User: How can a small protein grip a site that combines a strand's backbone hydrogen-bonding groups, greasy side chains and scattered charges? The target is a TOBE domain-containing protein from Coraliomargarita sp. SDUM461003.

Target sequence: MGDRICVMKDGNIMQVDEPLKLYNDPQNMFVASFIGSPPMNFFPGACFEDGDSHYFAEDPSEDGEAFTLKLEGHMVSAAKKQGTQPAVFGVRPEDIEVSGEKSESSITAIIDVAEPMGAETYLYLNTPTGRAFIAKVQAEHAFAIGQTVHLKFNQERTALFDQASENVVKGA

Starting minibinder: SLTVLEELKEKYGNEYAIIIHMERDEDGEVDIEYTVRPVPYYEEPANEEGVEVEYEFLSDDEVEFTVYFPDGEEKTFTIDLN

Computed backbone of the complex, before any changes:
Amino acid sequence: MGDRICVMKDGNIMQVDEPLKLYNDPQNMFVASFIGSPPMNFFPGACFEDGDSHYFAEDPSEDGEAFTLKLEGHMVSAAKKQGTQPAVFGVRPEDIEVSGEKSESSITAIIDVAEPMGAETYLYLNTPTGRAFIAKVQAEHAFAIGQTVHLKFNQERTALFDQASENVVKGA
Amino acid sequence: SLTVLEELKEKYGNEYAIIIHMERDEDGEVDIEYTVRPVPYYEEPANEEGVEVEYEFLSDDEVEFTVYFPDGEEKTFTIDLN
Repeated sequence: MGDRICVMKDGNIMQVDEPLKLYNDPQNMFVASFIGSPPMNFFPGACFEDGDSHYFAEDPSEDGEAFTLKLEGHMVSAAKKQGTQPAVFGVRPEDIEVSGEKSESSITAIIDVAEPMGAETYLYLNTPTGRAFIAKVQAEHAFAIGQTVHLKFNQERTALFDQASENVVKGA
Repeated sequence: SLTVLEELKEKYGNEYAIIIHMERDEDGEVDIEYTVRPVPYYEEPANEEGVEVEYEFLSDDEVEFTVYFPDGEEKTFTIDLN
């Protein structure tokens, strides 16, 4: 299909690429928000290093415990480039799955609504800090309002953005 | 659902995107369509802002776009389709 899509915000060209590349490799949060339905989930925070490992920490809140997520693969490279500057962790709803275990590679969230949509269920979730987000999971699970779940992200497909510029952060 | 939509509306509620789709058909002809989309939270596209997009092929593989904004400003740029 050799399609090209140009996404503009006001008078600025935000990205011009093939549809799949815009979806998989958005150059900024604006494109990430407009390409894909539902939009990409965003978690403001910052990266840090502890020993040989890199982590993303959600911004703190008085409402609950902010999550810390161990980074993997290209997210480590992005974290090294970003340093400790304010960042945004991005993940698409379909790249989130329910985990049976709490780990440093998962986050904890509370189900607000579960909407069955045929083969898939849309989970409307909140982190303990009150950050709302959406996961698109297999319909084979029974979910209840108020249920606490543990979620893993497919970090091969996640993104890190610089909070100030909203541009994607890429490592080497 | 309402909470997620409210957060998106707060972040992008007064913004819109201009999305220009350039597709080469089976005959090698390039079809160009555009939409003006408000905040991407399940609303249908609407061009209530009065944005207009015009284009001119400079060659088989180059298209020059001119975008006209409601405030009278213009933006011209070229996209290579290769």

Advisor: It must replace water with suitable partners for all three. All structures and binding outcomes here are computed, with no experimental confirmation. Initially, the binder's first strand pairs with the target's Arg4, Cys6 and Met8, its helix lies against target Phe30, Pro39 and Phe133, and its later strands cover target Met8, Ile13 and Val16.

User: What if the binder's first strand takes Ala17 to Asn and Met22 to Val?

Advisor: Predicted binding is greatly reduced. Ala17 originally nestles against target Phe30 and Phe34, and Met22 against target Arg4 and Ile5, but the mutant has no reliable placement. A polar amide may suit those aromatic rings poorly, though either mutation could be responsible.

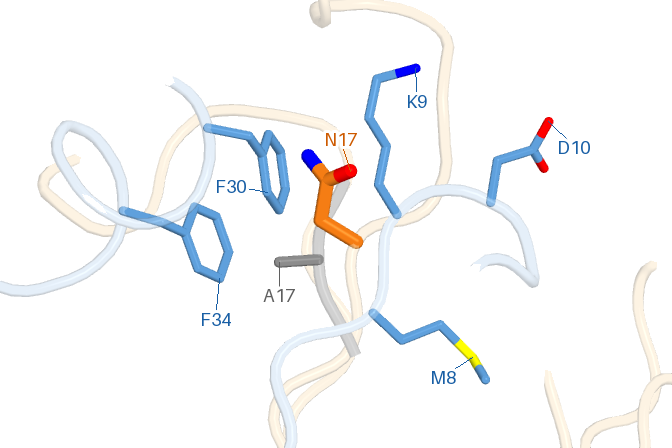
Ala17 to Asn near target Phe30 and Phe34, with the old side chain gray, the new one orange and target residues blue. Throughout, dashed lines are the polar contacts of just the one model drawn; only those that persist from model to model count as bonds in the text.

User: And Ala17 to Asn with Met22 to Ile?

Advisor: This too is far inferior by the score, with no dependable pose. A larger branched residue at 22 brings no rescue, and the shared Asn17 remains a suspect.

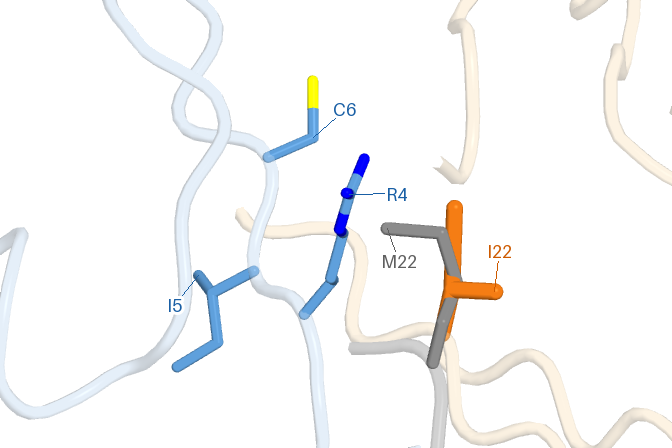
Met22 to Ile beside target Arg4, Ile5 and Cys6.

User: What about Glu15 to Ser in a loop, with Arg37 to Phe in the second strand?

Advisor: These are predicted to boost binding greatly. Glu15's salt bridge to target Lys9 gives way to serine hydrogen bonds with Lys9 and Asp10. Phe37 rests against target Phe34, which arginine only grazed. Binder Tyr16 also gains backbone bonds to target Asp10, and binder Ile19 meets Phe34. Removing a negative charge near Asp10 and adding aromatic packing could both help. Both mutations carry forward in the best design so far.

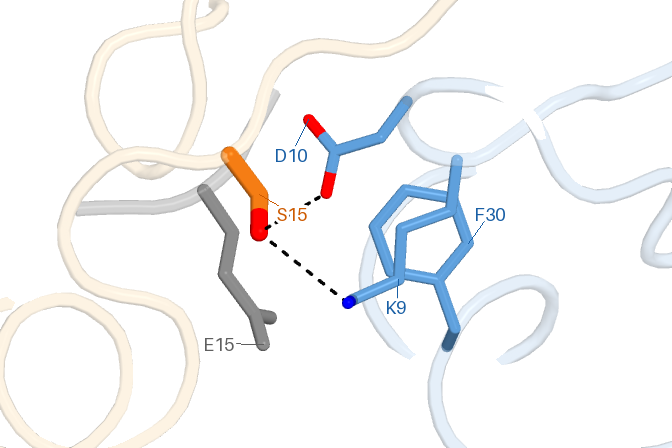
Glu15 to Ser near target Lys9, Asp10 and Phe30.

User: How do Val4 to Ser in the helix and Val39 to Gly in a loop fare?

Advisor: They are predicted to destabilize the complex severely. Val4 covers target Ala132, Phe133 and Ile134, whereas serine holds no lasting contact. Gly39 merely brushes target Phe34, where valine had no stable partner. The binder shifts and its Glu7 loses a salt bridge to target Arg131, suggesting a lost hydrophobic anchor.

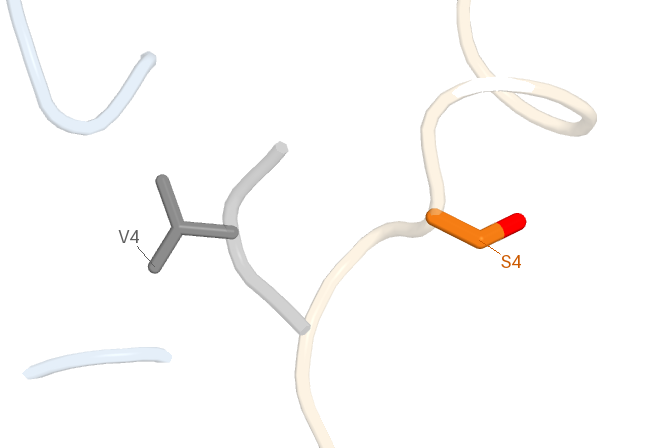
Val4 to Ser, with the old binder laid onto the new pose and no target residue near enough to draw.

User: What happens with His21 to Asp in the first strand and Phe69 to Tyr in the fourth?

Advisor: Predicted binding is sharply reduced. His21 hydrogen-bonds to target Asp3 and lies against Ile5; aspartate gives up that bond and may repel Asp3. Tyr69 keeps phenylalanine's contacts with target Asp10 and Gly11 and adds a hydrogen bond to Asp10's backbone, so Asp21 seems the likelier problem.

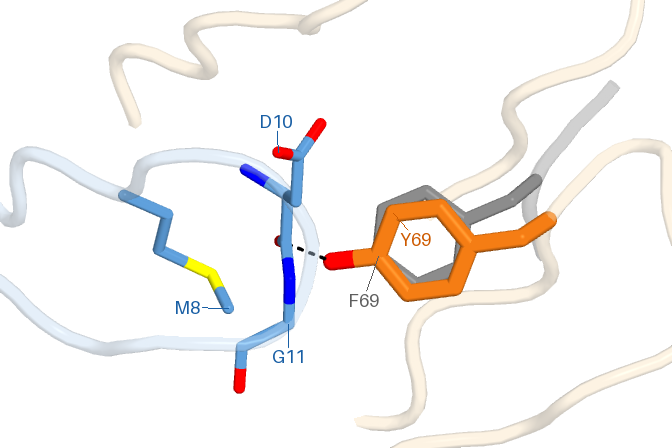
Phe69 to Tyr beside target Met8, Asp10 and Gly11.

User: Suppose Glu7 goes to Phe and Leu81 to Arg?

Advisor: The mutant is far inferior by the score and finds no convincing pose. Phenylalanine cannot supply Glu7's salt bridge to target Arg131. Leu81, in the binder's tail, bonds through its backbone to target Arg4, where another arginine could bring repulsion.

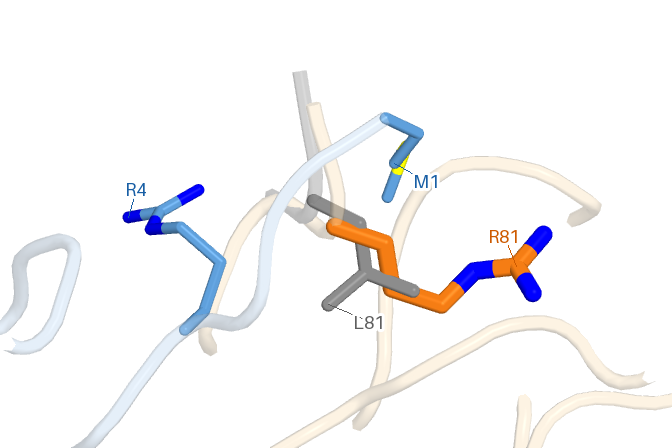
Leu81 to Arg near target Met1 and Arg4, with the mutant laid onto the earlier pose.

User: And Leu8 to His in the helix, with Lys75 to His in the fifth strand?

Advisor: That combination is predicted to diminish binding greatly. Leu8 sits against target Ser33 and Pro39, while His8 only skims Ser33 and the binder shifts. His75 meets target Met8 and bonds to Gly11's backbone, improving on lysine's glancing contact, but apparently cannot offset the lost helix packing.

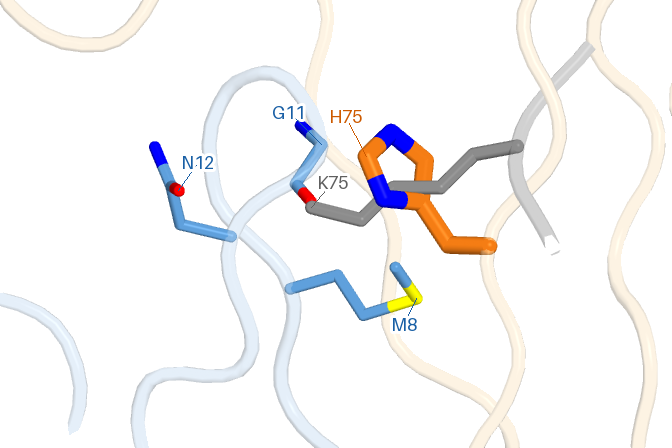
Lys75 to His beside target Met8, Gly11 and Asn12.

User: What about Ile20 to Pro and His21 to Arg?

Advisor: Predicted binding is drastically reduced, and no trustworthy pose emerges. Ile20 pairs with target Cys6 through its backbone, and proline, lacking an amide hydrogen, probably disrupts that pairing. Whether arginine alone could replace His21 beside target Asp3 remains open.

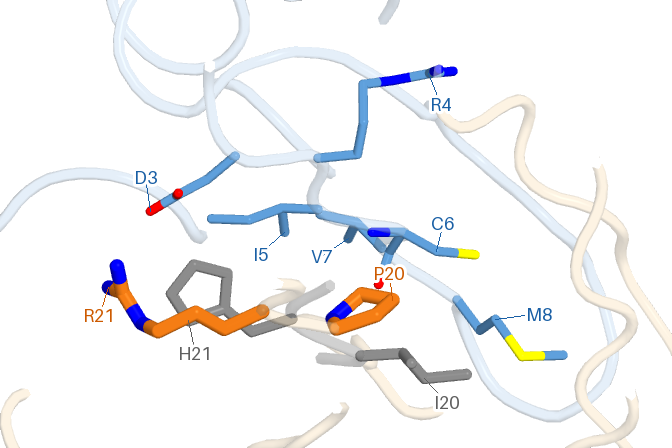
Ile20 to Pro and His21 to Arg along target Asp3 through Met8, with the mutant laid onto the earlier pose.

User: How about Leu8 to Asn with Asp80 to Glu, in the fifth strand?

Advisor: These are predicted to destabilize the complex strongly. Asn8 abandons leucine's contacts with target Ser33 and Pro39, and Glu80 loses Asp80's backbone bond to target Arg4. The binder shifts as it does with His8, hinting that position 8 needs a nonpolar side chain.

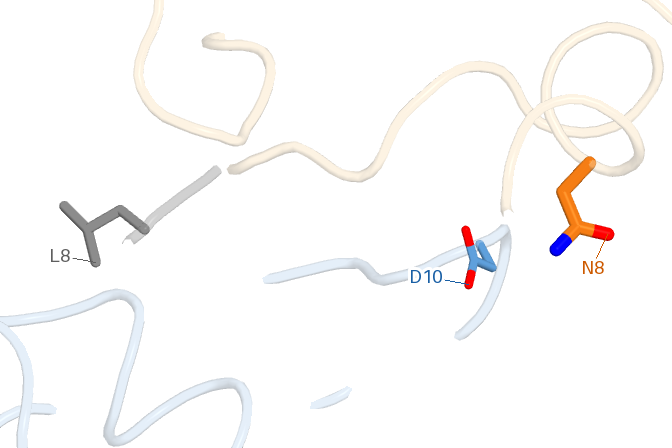
Leu8 to Asn with target Asp10 drawn and the old binder laid onto the new pose.

User: What do Met22 to Arg and Arg24 to Lys do?

Advisor: They are predicted to diminish binding severely, leaving the placement uncertain. Met22 lies along target Arg4, Ile5 and Cys6, and Arg24 against target Met1. Lys24 conserves the charge, whereas Arg22 adds one beside Arg4, a plausible source of trouble.

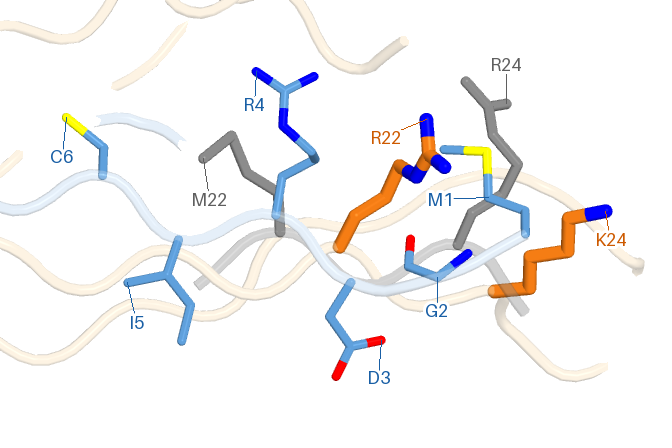
Met22 to Arg and Arg24 to Lys near target Met1 through Cys6, with the mutant laid onto the earlier pose.

User: And Leu5 to Glu in the helix, with Glu23 to Ala in the first strand?

Advisor: Predicted binding is improved. Glu23 crowds the like-charged target Asp3; alanine hardly reaches it, and binder Arg24 gains a backbone hydrogen bond to Asp3. Position 5 has no persistent target contact either way, so relieved repulsion is the likelier explanation. Both mutations join the best design so far.

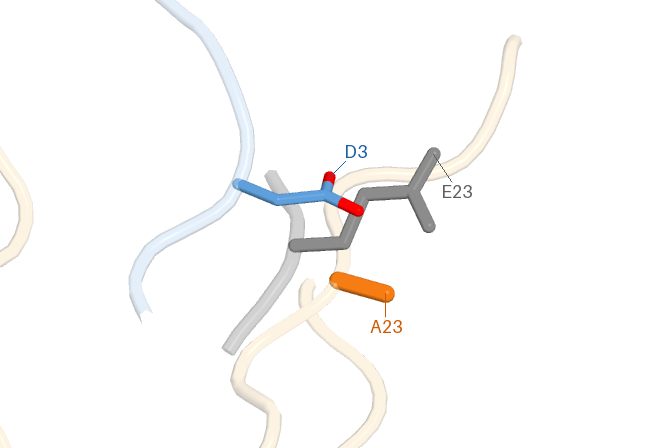
Glu23 to Ala beside target Asp3.

User: What about Lys11 to Asn in the helix and Phe77 to Gln in the fifth strand?

Advisor: This mutant is far inferior by the score. Lys11's salt bridge to target Glu166 disappears. Gln77 retains phenylalanine's contacts with target Met8 and Ile13 and bonds to Gly11's backbone, but leaves Cys6. Binder Val4 and Leu8 also lose packing, so the cost may be spread across the interface.

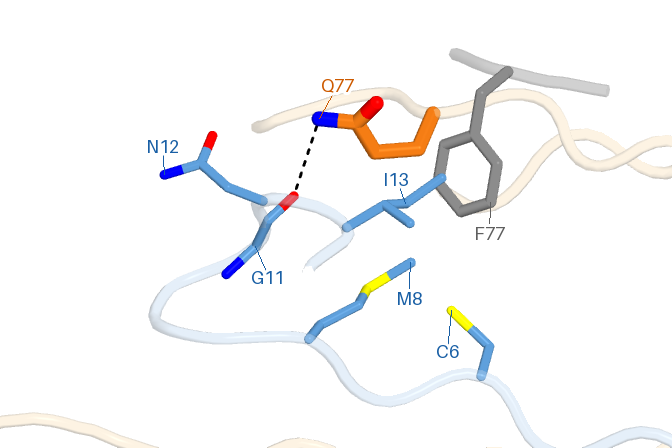
Phe77 to Gln near target Cys6, Met8, Gly11 and Ile13.

User: How do Leu2 to Val, near the binder's start, and Tyr16 to Arg compare?

Advisor: Predicted binding is reduced. Either residue at 2 only grazes target Ala132, and Arg16 preserves tyrosine's backbone bonds and packing with target Asp10. Binder Lys75 loses a bond to target Gly11 while binder Ser1 gains one to target Asn126. The contacts leave the decline unexplained.

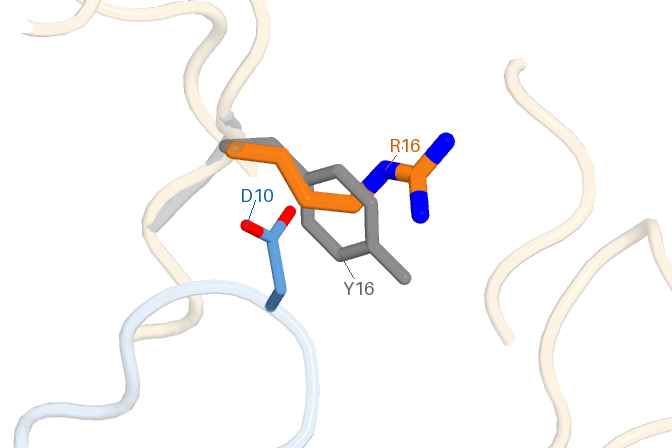
Tyr16 to Arg beside target Asp10.

User: And Tyr16 to Ile with Met22 to Ile?

Advisor: These are predicted to diminish binding. Backbone pairing survives at both positions, but Ile16 stops packing against target Asp10, and Ile22 keeps target Arg4 while losing Ile5 and Cys6. Methionine's longer, flexible chain may fit better. This milder loss also casts suspicion on Asn17 in the earlier Ile22 mutant, although the backgrounds differ.

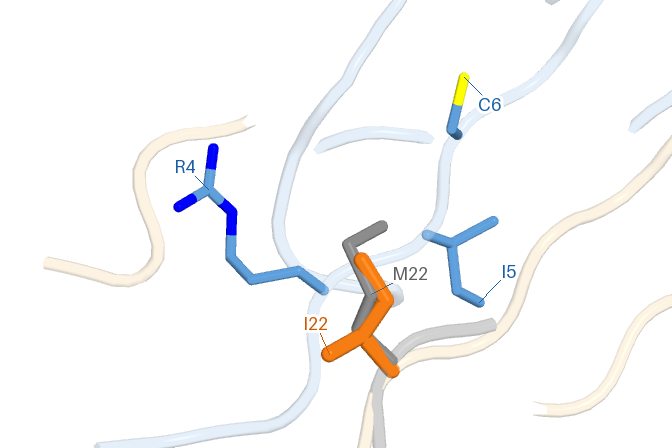
Met22 to Ile alongside target Arg4, Ile5 and Cys6.

User: What if Ala17 goes to Phe and Ile18 to Arg?

Advisor: The pair is predicted to destabilize the complex greatly, and no clear pose forms. Phenylalanine may overfill alanine's space beside target Phe30 and Phe34, while arginine puts a charge where Ile18 lies against nonpolar target Met8.

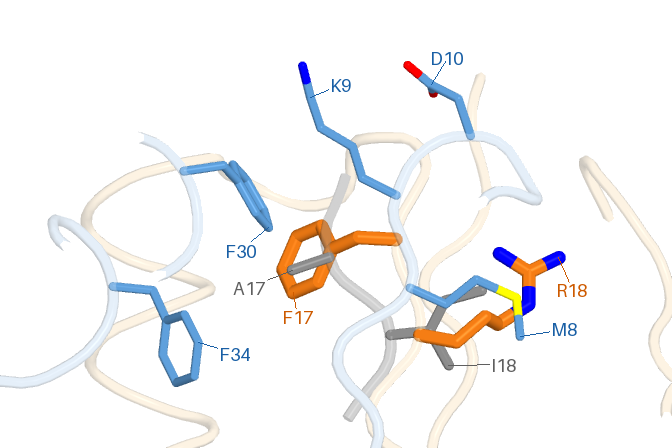
Ala17 to Phe and Ile18 to Arg near target Met8, Phe30 and Phe34.

User: What about Lys75 to Arg and Phe77 to Asn?

Advisor: The mutant is inferior by the score. Arg75 bonds to the target backbone at Asp10 instead of Gly11. Asn77, like Gln77, bonds to Gly11 but loses target Cys6, and binder Met22 loses packing too. A polar amide seems a poor substitute for the ring here.

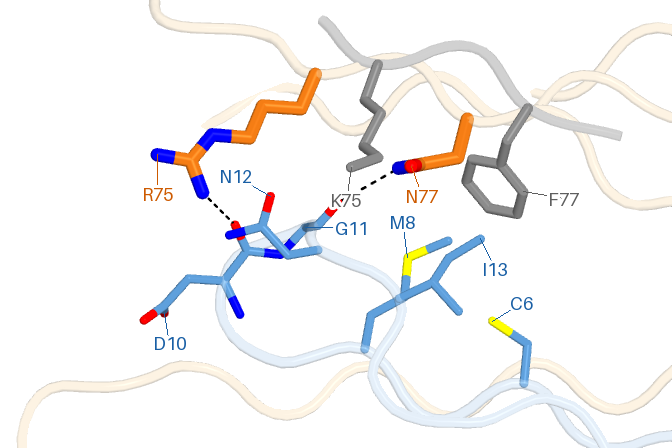
Lys75 to Arg and Phe77 to Asn near target Cys6, Met8, Asp10, Gly11 and Ile13.

User: Which design is best overall?

Advisor: The one combining Leu5 to Glu, Glu15 to Ser, Glu23 to Ala and Arg37 to Phe. It is far superior to the start by the score, with a confidently predicted interface.

Final sequence: SLTVEEELKEKYGNSYAIIIHMARDEDGEVDIEYTVFPVPYYEEPANEEGVEVEYEFLSDDEVEFTVYFPDGEEKTFTIDLN

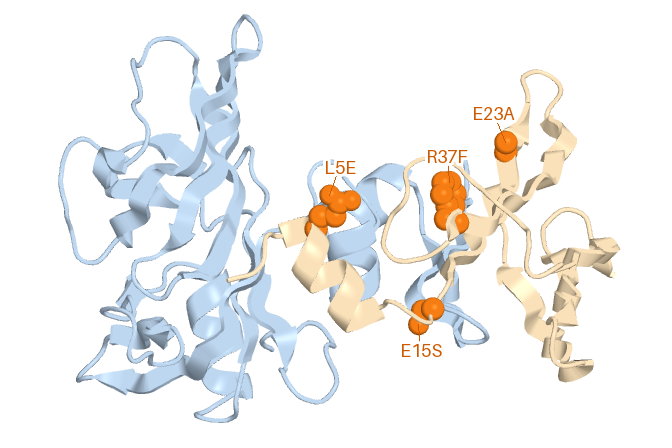
The final complex, with the target pale blue, the binder pale orange and side chains that differ from the start as orange spheres.

User: So what does this target want from a binder?

Advisor: Since mutations come in pairs, individual preferences are inferred. The predictions favor an unbroken binder strand from Tyr16 to Arg24, paired with the target's Asp3 to Asp10 stretch, with small Ala17, nonpolar Ile18, hydrogen-bonding His21 and long, flexible Met22. They favor aromatic rings at binder 37 and 77, against target Phe34 and the Cys6, Met8 and Ile13 patch respectively, and a small polar residue at binder 15. The binder's helix does best with hydrophobic Val4 and Leu8, plus Glu7 and Lys11 opposite target Arg131 and Glu166. They disfavor proline in the paired strand, polar replacements at hydrophobic contacts, acidic residues near target Asp3 and added positive charge beside target Arg4.